Interviewer: What chemical problem does this site pose?

Designer: The target is a tetratricopeptide repeat protein from an Acidobacteriota bacterium. Its largely helical site mixes aromatic and aliphatic side chains with charged and polar ones, so a binder has to cover greasy surface without leaving buried polar groups unpaired. Every structure and binding change here is a computed prediction, not an observation.

Interviewer: The target sequence is: MSSRIETLRSFLEASPDDCFVRYGLAQEHVKAGADEAAIEEFQRILAIDPTYQAAYYHAGRAHQRLGQNSAAGDVFERGIEMSVTNGDPHARSELEAALAELPSSN

The starting nanobody is: QVQLVESGGGLVQAGGSLRLSCAASGSTGNISVMGWYRQAPGKERELVAAIFVTRGSIYYADSVKGRFTISRDNAKNTVYLQMNSLKPEDTAVYYCAALSRRYNDIYWGQGTQVTVSS

In silico complex, binder last:
């Protein structure tokens, strides 16, 4: 009866702006291969808390899996900027590597 | 890994009180939510109360507001549910649940029976 998604949804109904719970739901969508749904949740996280560092990486990867390389690049670049603000050199390195993997335009 | 151990359930008369405890052990530093669900016979499991550790907020279901109080002892990683003014409708198995933010893991206790007699 109690699936992981059902549990996360009930916590999220109880606290709609809890970005950690919403991040969990987004990651369940990633595991299920529902990258469009995952992106919607990551976007909501970043609208609520733009400093939520992990959301940039995973949103960008979801865009990449959908073949949305321009959107992936944009969110990776925003994440790199935020990693400087957050003082998070590990996140910066991770995002820079992900950005470098994207095909060049033209 | 997180383990949850519940205690405090039992038989009580209507109008009485019980206090449930849920002790978390193991890798507890990443717990983002701790809460209580209940499941009455023939009904779906429902969230009763929760502490959202990151935001510092508390949730109560409408059916228990003003009667139940959730609290947390951070030093012990233990969550309590004080249940006052109990009604027969509160009869259920009560489950502790925890969400770990780092691994996105959900942990459940085994449940503790609460029976409220008229």

Numbering runs sequentially along each chain, not by an antibody scheme. The first trial is F52V in the binder's CDR2. The start has no reliable pose, so F52 has no assignable contacts. Is the replacement harmful or helpful?

Designer: Harmful, in the prediction. The variant has no reliable pose either, so contacts cannot explain it. The start remains the parent, meaning the best design so far.

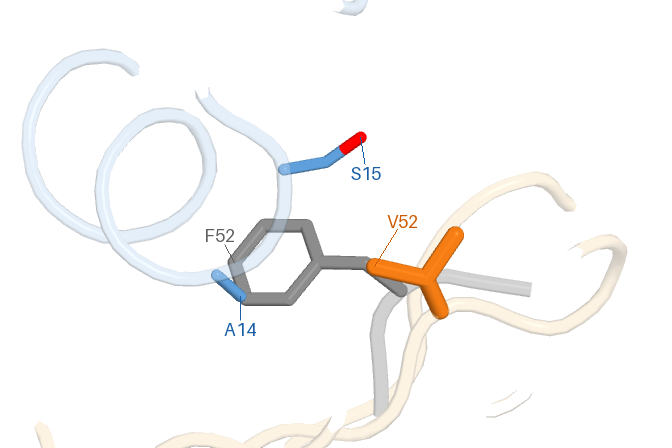
F52V near target A14 and S15, with the old binder laid onto the new pose, the old side chain gray, the new one orange and target residues blue. Here and below, any dashes link polar atoms that lie close in one sampled model; a bond that most other predictions lack is treated as absent in the text.

Interviewer: T54, also in CDR2, likewise has no assignable contacts. Does T54I improve affinity?

Designer: Yes, predicted affinity improves, and T54I enters the parent. I54 makes no consistent target contact, so any benefit may be indirect, perhaps through loop shape.

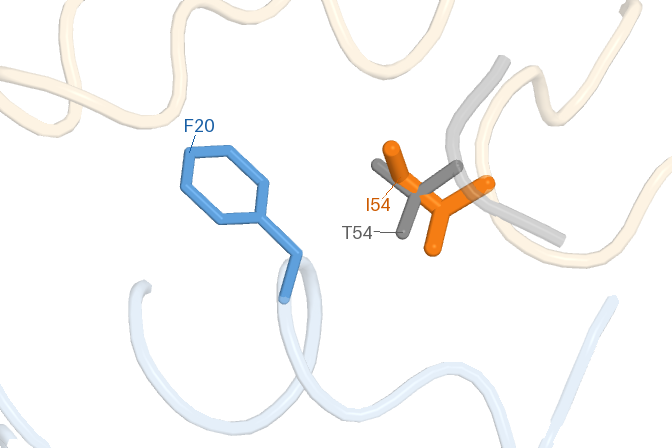
T54I with target F20.

Interviewer: Y59 in CDR2 rests against target A14. If I introduce Y59N, does binding go down?

Designer: Yes, predicted binding drops, and the pose becomes uncertain. A small polar amide probably cannot cover that alanine as the ring does.

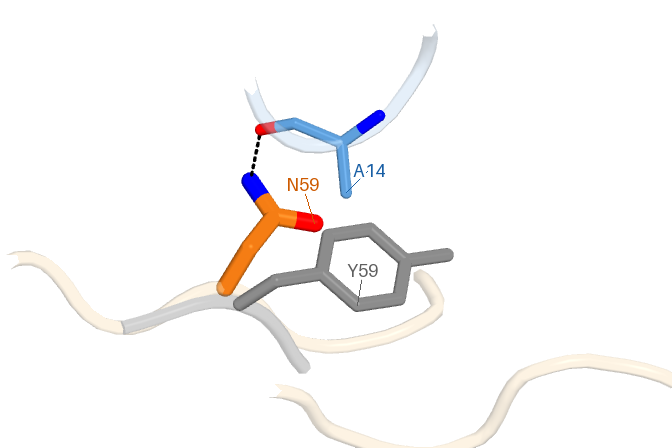
Y59N with target A14.

Interviewer: R101 in CDR3 lies against target F20. If R101Y were made, would binding suffer?

Designer: No, modelled binding improves, so R101Y is kept. Y101 still meets F20, and binder R55 gains a salt bridge to target D17. An aromatic ring plausibly suits phenylalanine better than a charged side chain does.

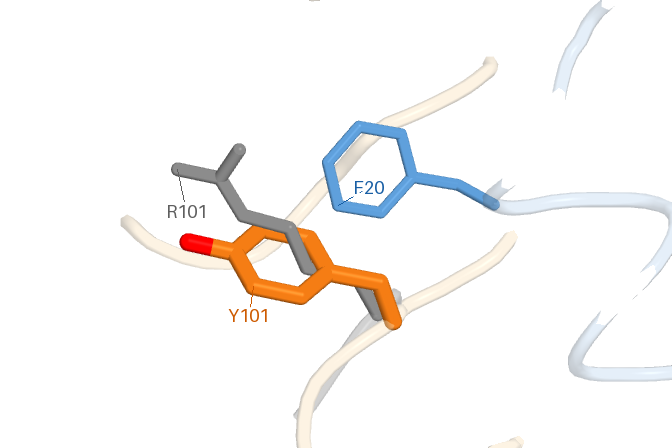
R101Y with target F20.

Interviewer: A97 in CDR3 only grazes target F11. Is A97M harmful or helpful?

Designer: It is predicted to be very harmful, leaving no dependable pose. There may be too little room for methionine at the base of the loop.

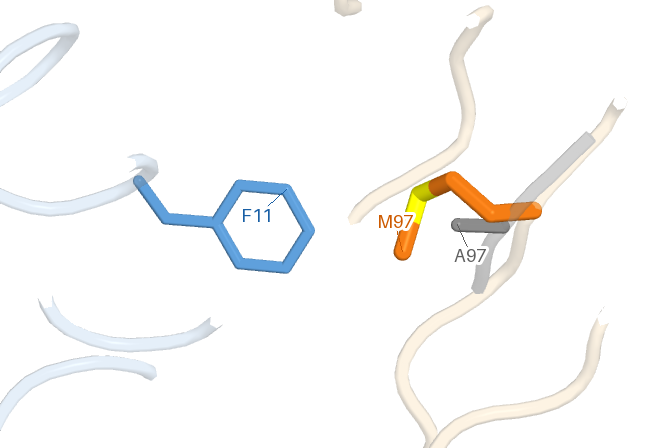
A97M with target F11.

Interviewer: V33 in CDR1 contacts target F11, while V53 in CDR2 has no regular partner. Does V33I/V53F improve affinity?

Designer: No, computed affinity drops. I33 still meets F11, and F53 finds no lasting contact. Binder F52 loses target D18 and V21, and R55 loses its bridge to target D17. That suggests a shifted CDR2, though either replacement could be responsible.

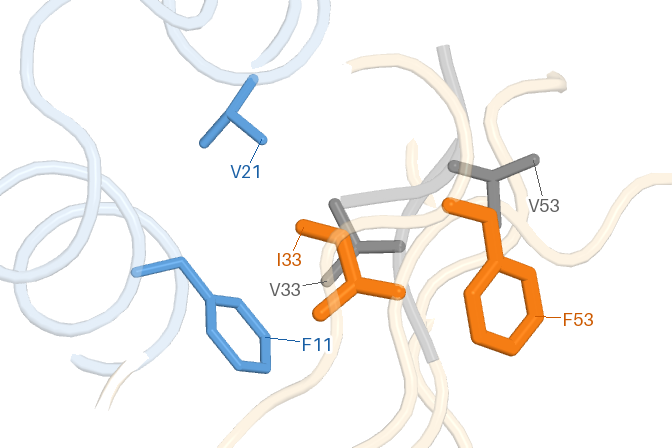
V33I/V53F with target F11 and V21.

Interviewer: So V33 sits on target F11, and Y59 on target A14. If I introduce V33M/Y59E, does binding go down?

Designer: Yes, predicted binding falls sharply, with no trustworthy pose. Methionine may crowd F11, and glutamate puts charge beside a nonpolar contact, but their effects cannot be separated.

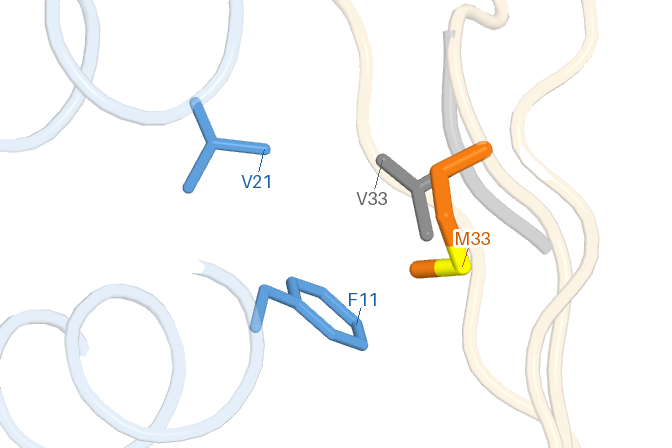
V33M with target F11 and V21, the variant laid onto the earlier design's pose.

Interviewer: If V33I were made alone at that F11 contact, would binding suffer?

Designer: Yes, modelled binding suffers greatly, and the pose is unreliable. Even one extra carbon may be too much here. The contacts do not explain why the loss is milder alongside V53F.

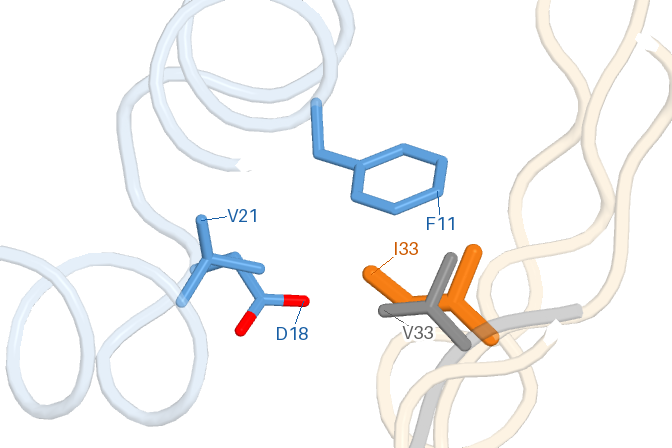
V33I with target F11, D18 and V21.

Interviewer: N104 in CDR3 makes a backbone hydrogen bond to target R4, and both touches target G24 and bonds to its backbone. Changing it together with V33, on target F11, gives V33I/N104F. Harmful or helpful?

Designer: Very harmful, by prediction, with no settled pose. Phenylalanine cannot make the amide's hydrogen bond, but V33I alone already causes a large loss, so this says little about F104.

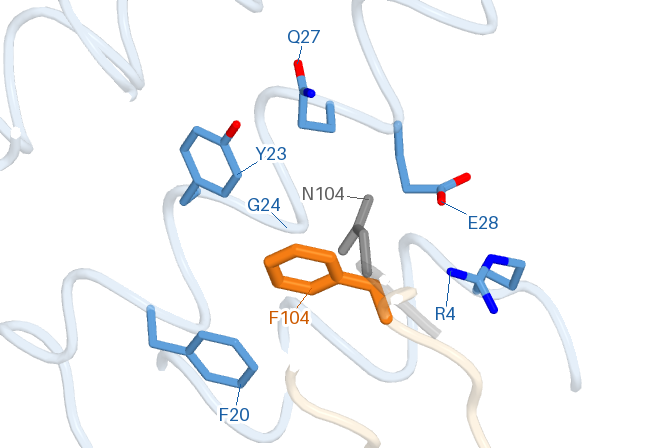
N104F with target R4, F20, Y23 and G24.

Interviewer: In CDR3, D105 brushes target R4, and I106 lies against target R4, T7 and L8. Does D105N/I106S improve affinity?

Designer: No, expected affinity drops steeply, and no reliable pose remains. Serine probably gives up isoleucine's nonpolar coverage, though removing the neighbouring negative charge could also matter.

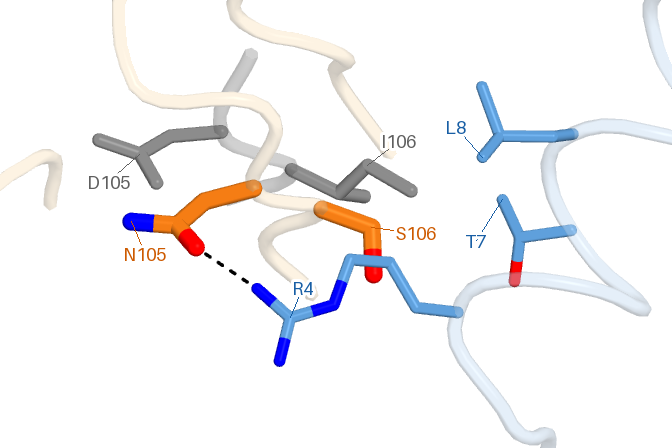
D105N/I106S with target R4, T7 and L8.

Interviewer: Back to N104, with its bonds to target R4 and G24. If I introduce N104Y, does binding go down?

Designer: Yes, it drops in the prediction. Y104 keeps the backbone bond to R4 and touches target Y23 and G24, while binder L99 gains target F11. The hydrogen bond to G24 disappears, which may outweigh the added contact.

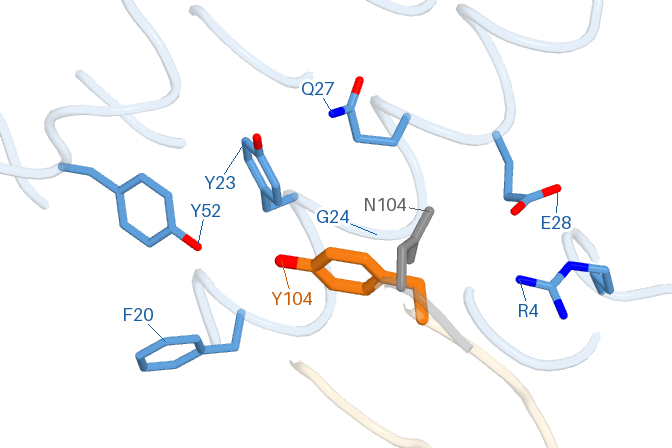
N104Y with target R4, F20, Y23 and G24.

Interviewer: S32 in CDR1 touches target F20, and the parent's N104 still bonds to target R4 and G24. If S32Y/N104Y were made, would binding suffer?

Designer: No, predicted binding improves greatly, and both replacements enter the parent. Y32 hydrogen-bonds to target D18 and lies against D18, F20 and V21. Y104 keeps its bond to R4, bonds to the backbones of target F20 and G24, and covers F20, Y23 and G24.

Elsewhere, binder L47 gains target S10, A50 gains target F11, and R55 bonds to target S15, while F52 leaves target F11, D18 and V21. Since N104Y alone is unfavorable, S32Y makes the difference in this pairing, perhaps by reseating the binder so that both rings fit.

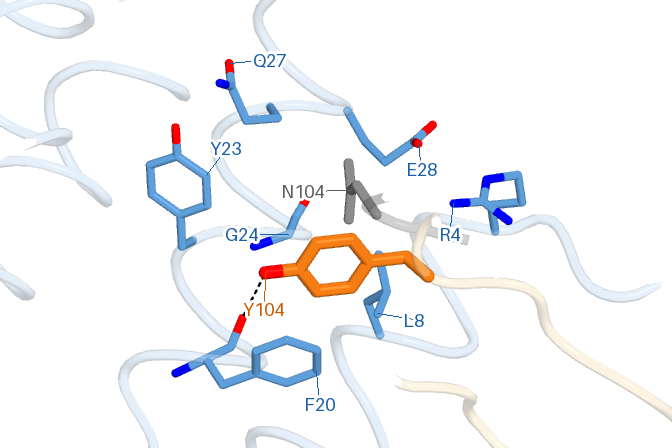
N104Y, from S32Y/N104Y, with target R4, F20, Y23 and G24.

Interviewer: Y104 now engages target R4, F20, Y23 and G24, while D105 only skims R4. Is Y104M/D105K harmful or helpful?

Designer: Harmful, as modelled. M104 keeps the R4 bond and touches F20 and G24, but loses Y23 and the bonds to the F20 and G24 backbones. K105 hardly reaches R4, and binder I106 gains target L8. The missing hydroxyl is a plausible cause, although lysine near arginine may contribute.

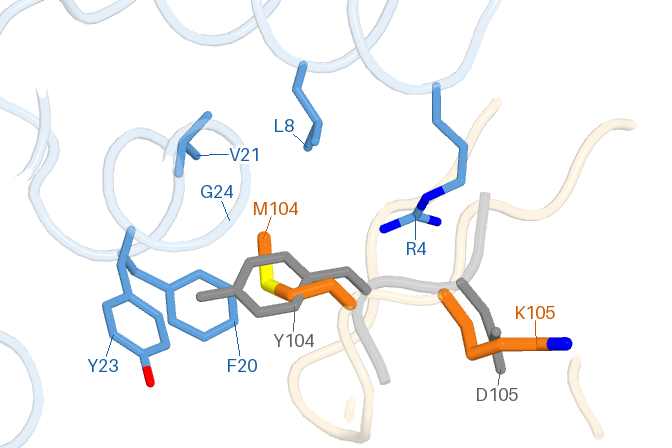
Y104M/D105K with target R4, F20, Y23 and G24.

Interviewer: R55 in CDR2 hydrogen-bonds to target S15 and forms a salt bridge with target D18. Does R55H improve affinity?

Designer: No, predicted affinity is about steady, and the parent keeps R55. H55 replaces those interactions with a hydrogen bond to D18, suggesting that the salt bridge itself is dispensable.

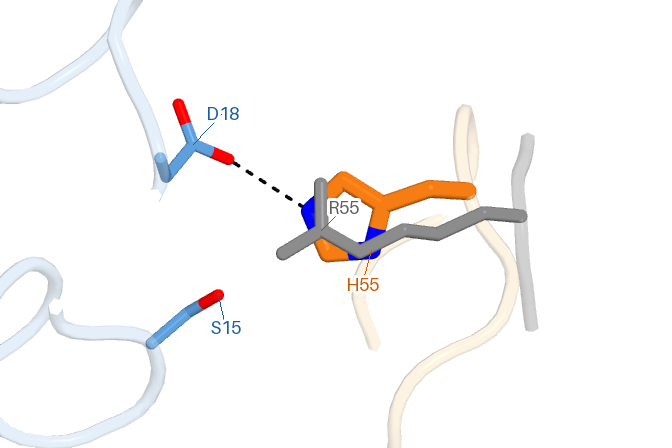
R55H with target S15 and D18.

Interviewer: Y32 engages target D18, F20 and V21, and Y101 also leans on F20. If I introduce Y32D/Y101L, does binding go down?

Designer: Yes, computed binding drops heavily, with no credible pose. Both rings leave F20, and aspartate could repel D18, but neither replacement can be blamed alone.

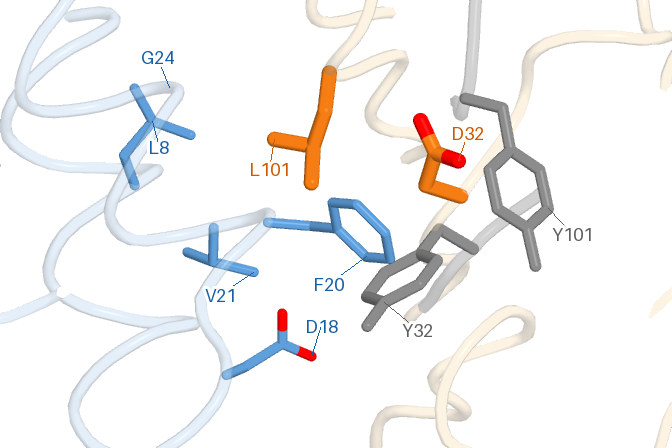
Y32D/Y101L with target D18, F20 and V21.

Interviewer: If only Y32R were made, where tyrosine bonds to target D18 and covers F20 and V21, would binding suffer?

Designer: Yes, predicted binding suffers greatly. R32 retains only F20, and binder R55 loses target S15 and D18. New contacts from binder F52, L99 and Y103 to target F11, F20 and R4, respectively, do not compensate. The spot seems to need tyrosine's shape and hydroxyl more than an opposite charge.

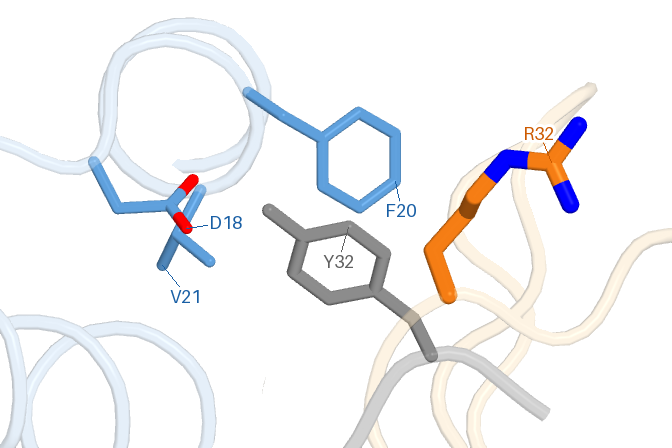
Y32R with target D18, F20 and V21.

Interviewer: Y104 bonds to target R4 and spans F20, Y23 and G24. Is Y104P harmful or helpful?

Designer: Harmful, the prediction says. P104 keeps the backbone bond and rests on R4, but loses the rest. Binder Y103 picks up F20 and G24, and I106 gains target L8, which may partly cushion the loss of the ring.

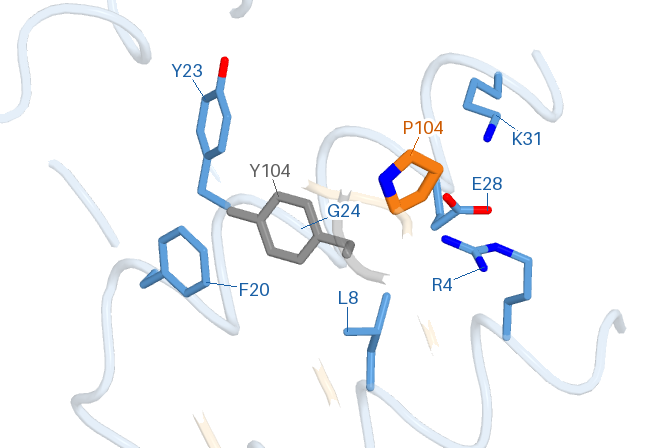
Y104P with target R4, F20, Y23 and G24.

Interviewer: G35 in CDR1 scarcely reaches target F11, and Y104 has those same contacts. Does G35R/Y104K improve affinity?

Designer: No, predicted affinity falls sharply, and the pose is uncertain. Arginine may not fit where glycine sits, and lysine lacks tyrosine's ring and hydroxyl. Either could be responsible.

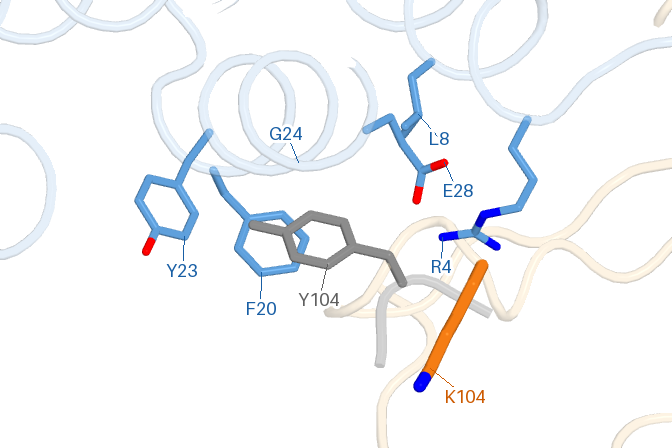
Y104K with target R4, F20, Y23 and G24, the variant laid onto the earlier design's pose.

Interviewer: Which design is best overall?

Designer: The one carrying S32Y/T54I/R101Y/N104Y, predicted to bind far better than the start and with a confidently modelled interface. Its sequence is: QVQLVESGGGLVQAGGSLRLSCAASGSTGNIYVMGWYRQAPGKERELVAAIFVIRGSIYYADSVKGRFTISRDNAKNTVYLQMNSLKPEDTAVYYCAALSYRYYDIYWGQGTQVTVSS

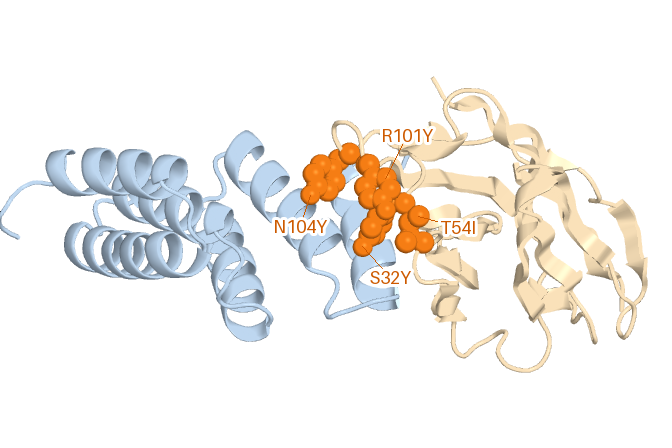
The whole final complex, with the target pale blue, the binder pale orange and side chains that differ from the start as orange spheres.

Interviewer: What does this target want from a binder?

Designer: The predictions favor tyrosines around target F20. Binder Y101 supplies a ring, Y32 adds a hydrogen bond to target D18, and Y104 bonds to the helix backbone, though it is favored only alongside Y32.

Around target F11, they favor the existing, mostly nonpolar fit of binder V33, A50 and L99 with framework Y37 and L47, where Y37 also bonds to target S10. Binder F52 and Y59 cover target A14 with their rings, and I106 gives aliphatic contact with target R4 and T7. Position 55 accepts arginine or histidine as a partner for D18, and isoleucine is preferred to threonine at 54 without a clear contact to explain it.

They disfavor enlarging V33 or A97 and giving up the rings at 32, 52, 59 or 104. Enlarging G35 and making I106 small and polar also look risky, though that evidence comes only from paired replacements.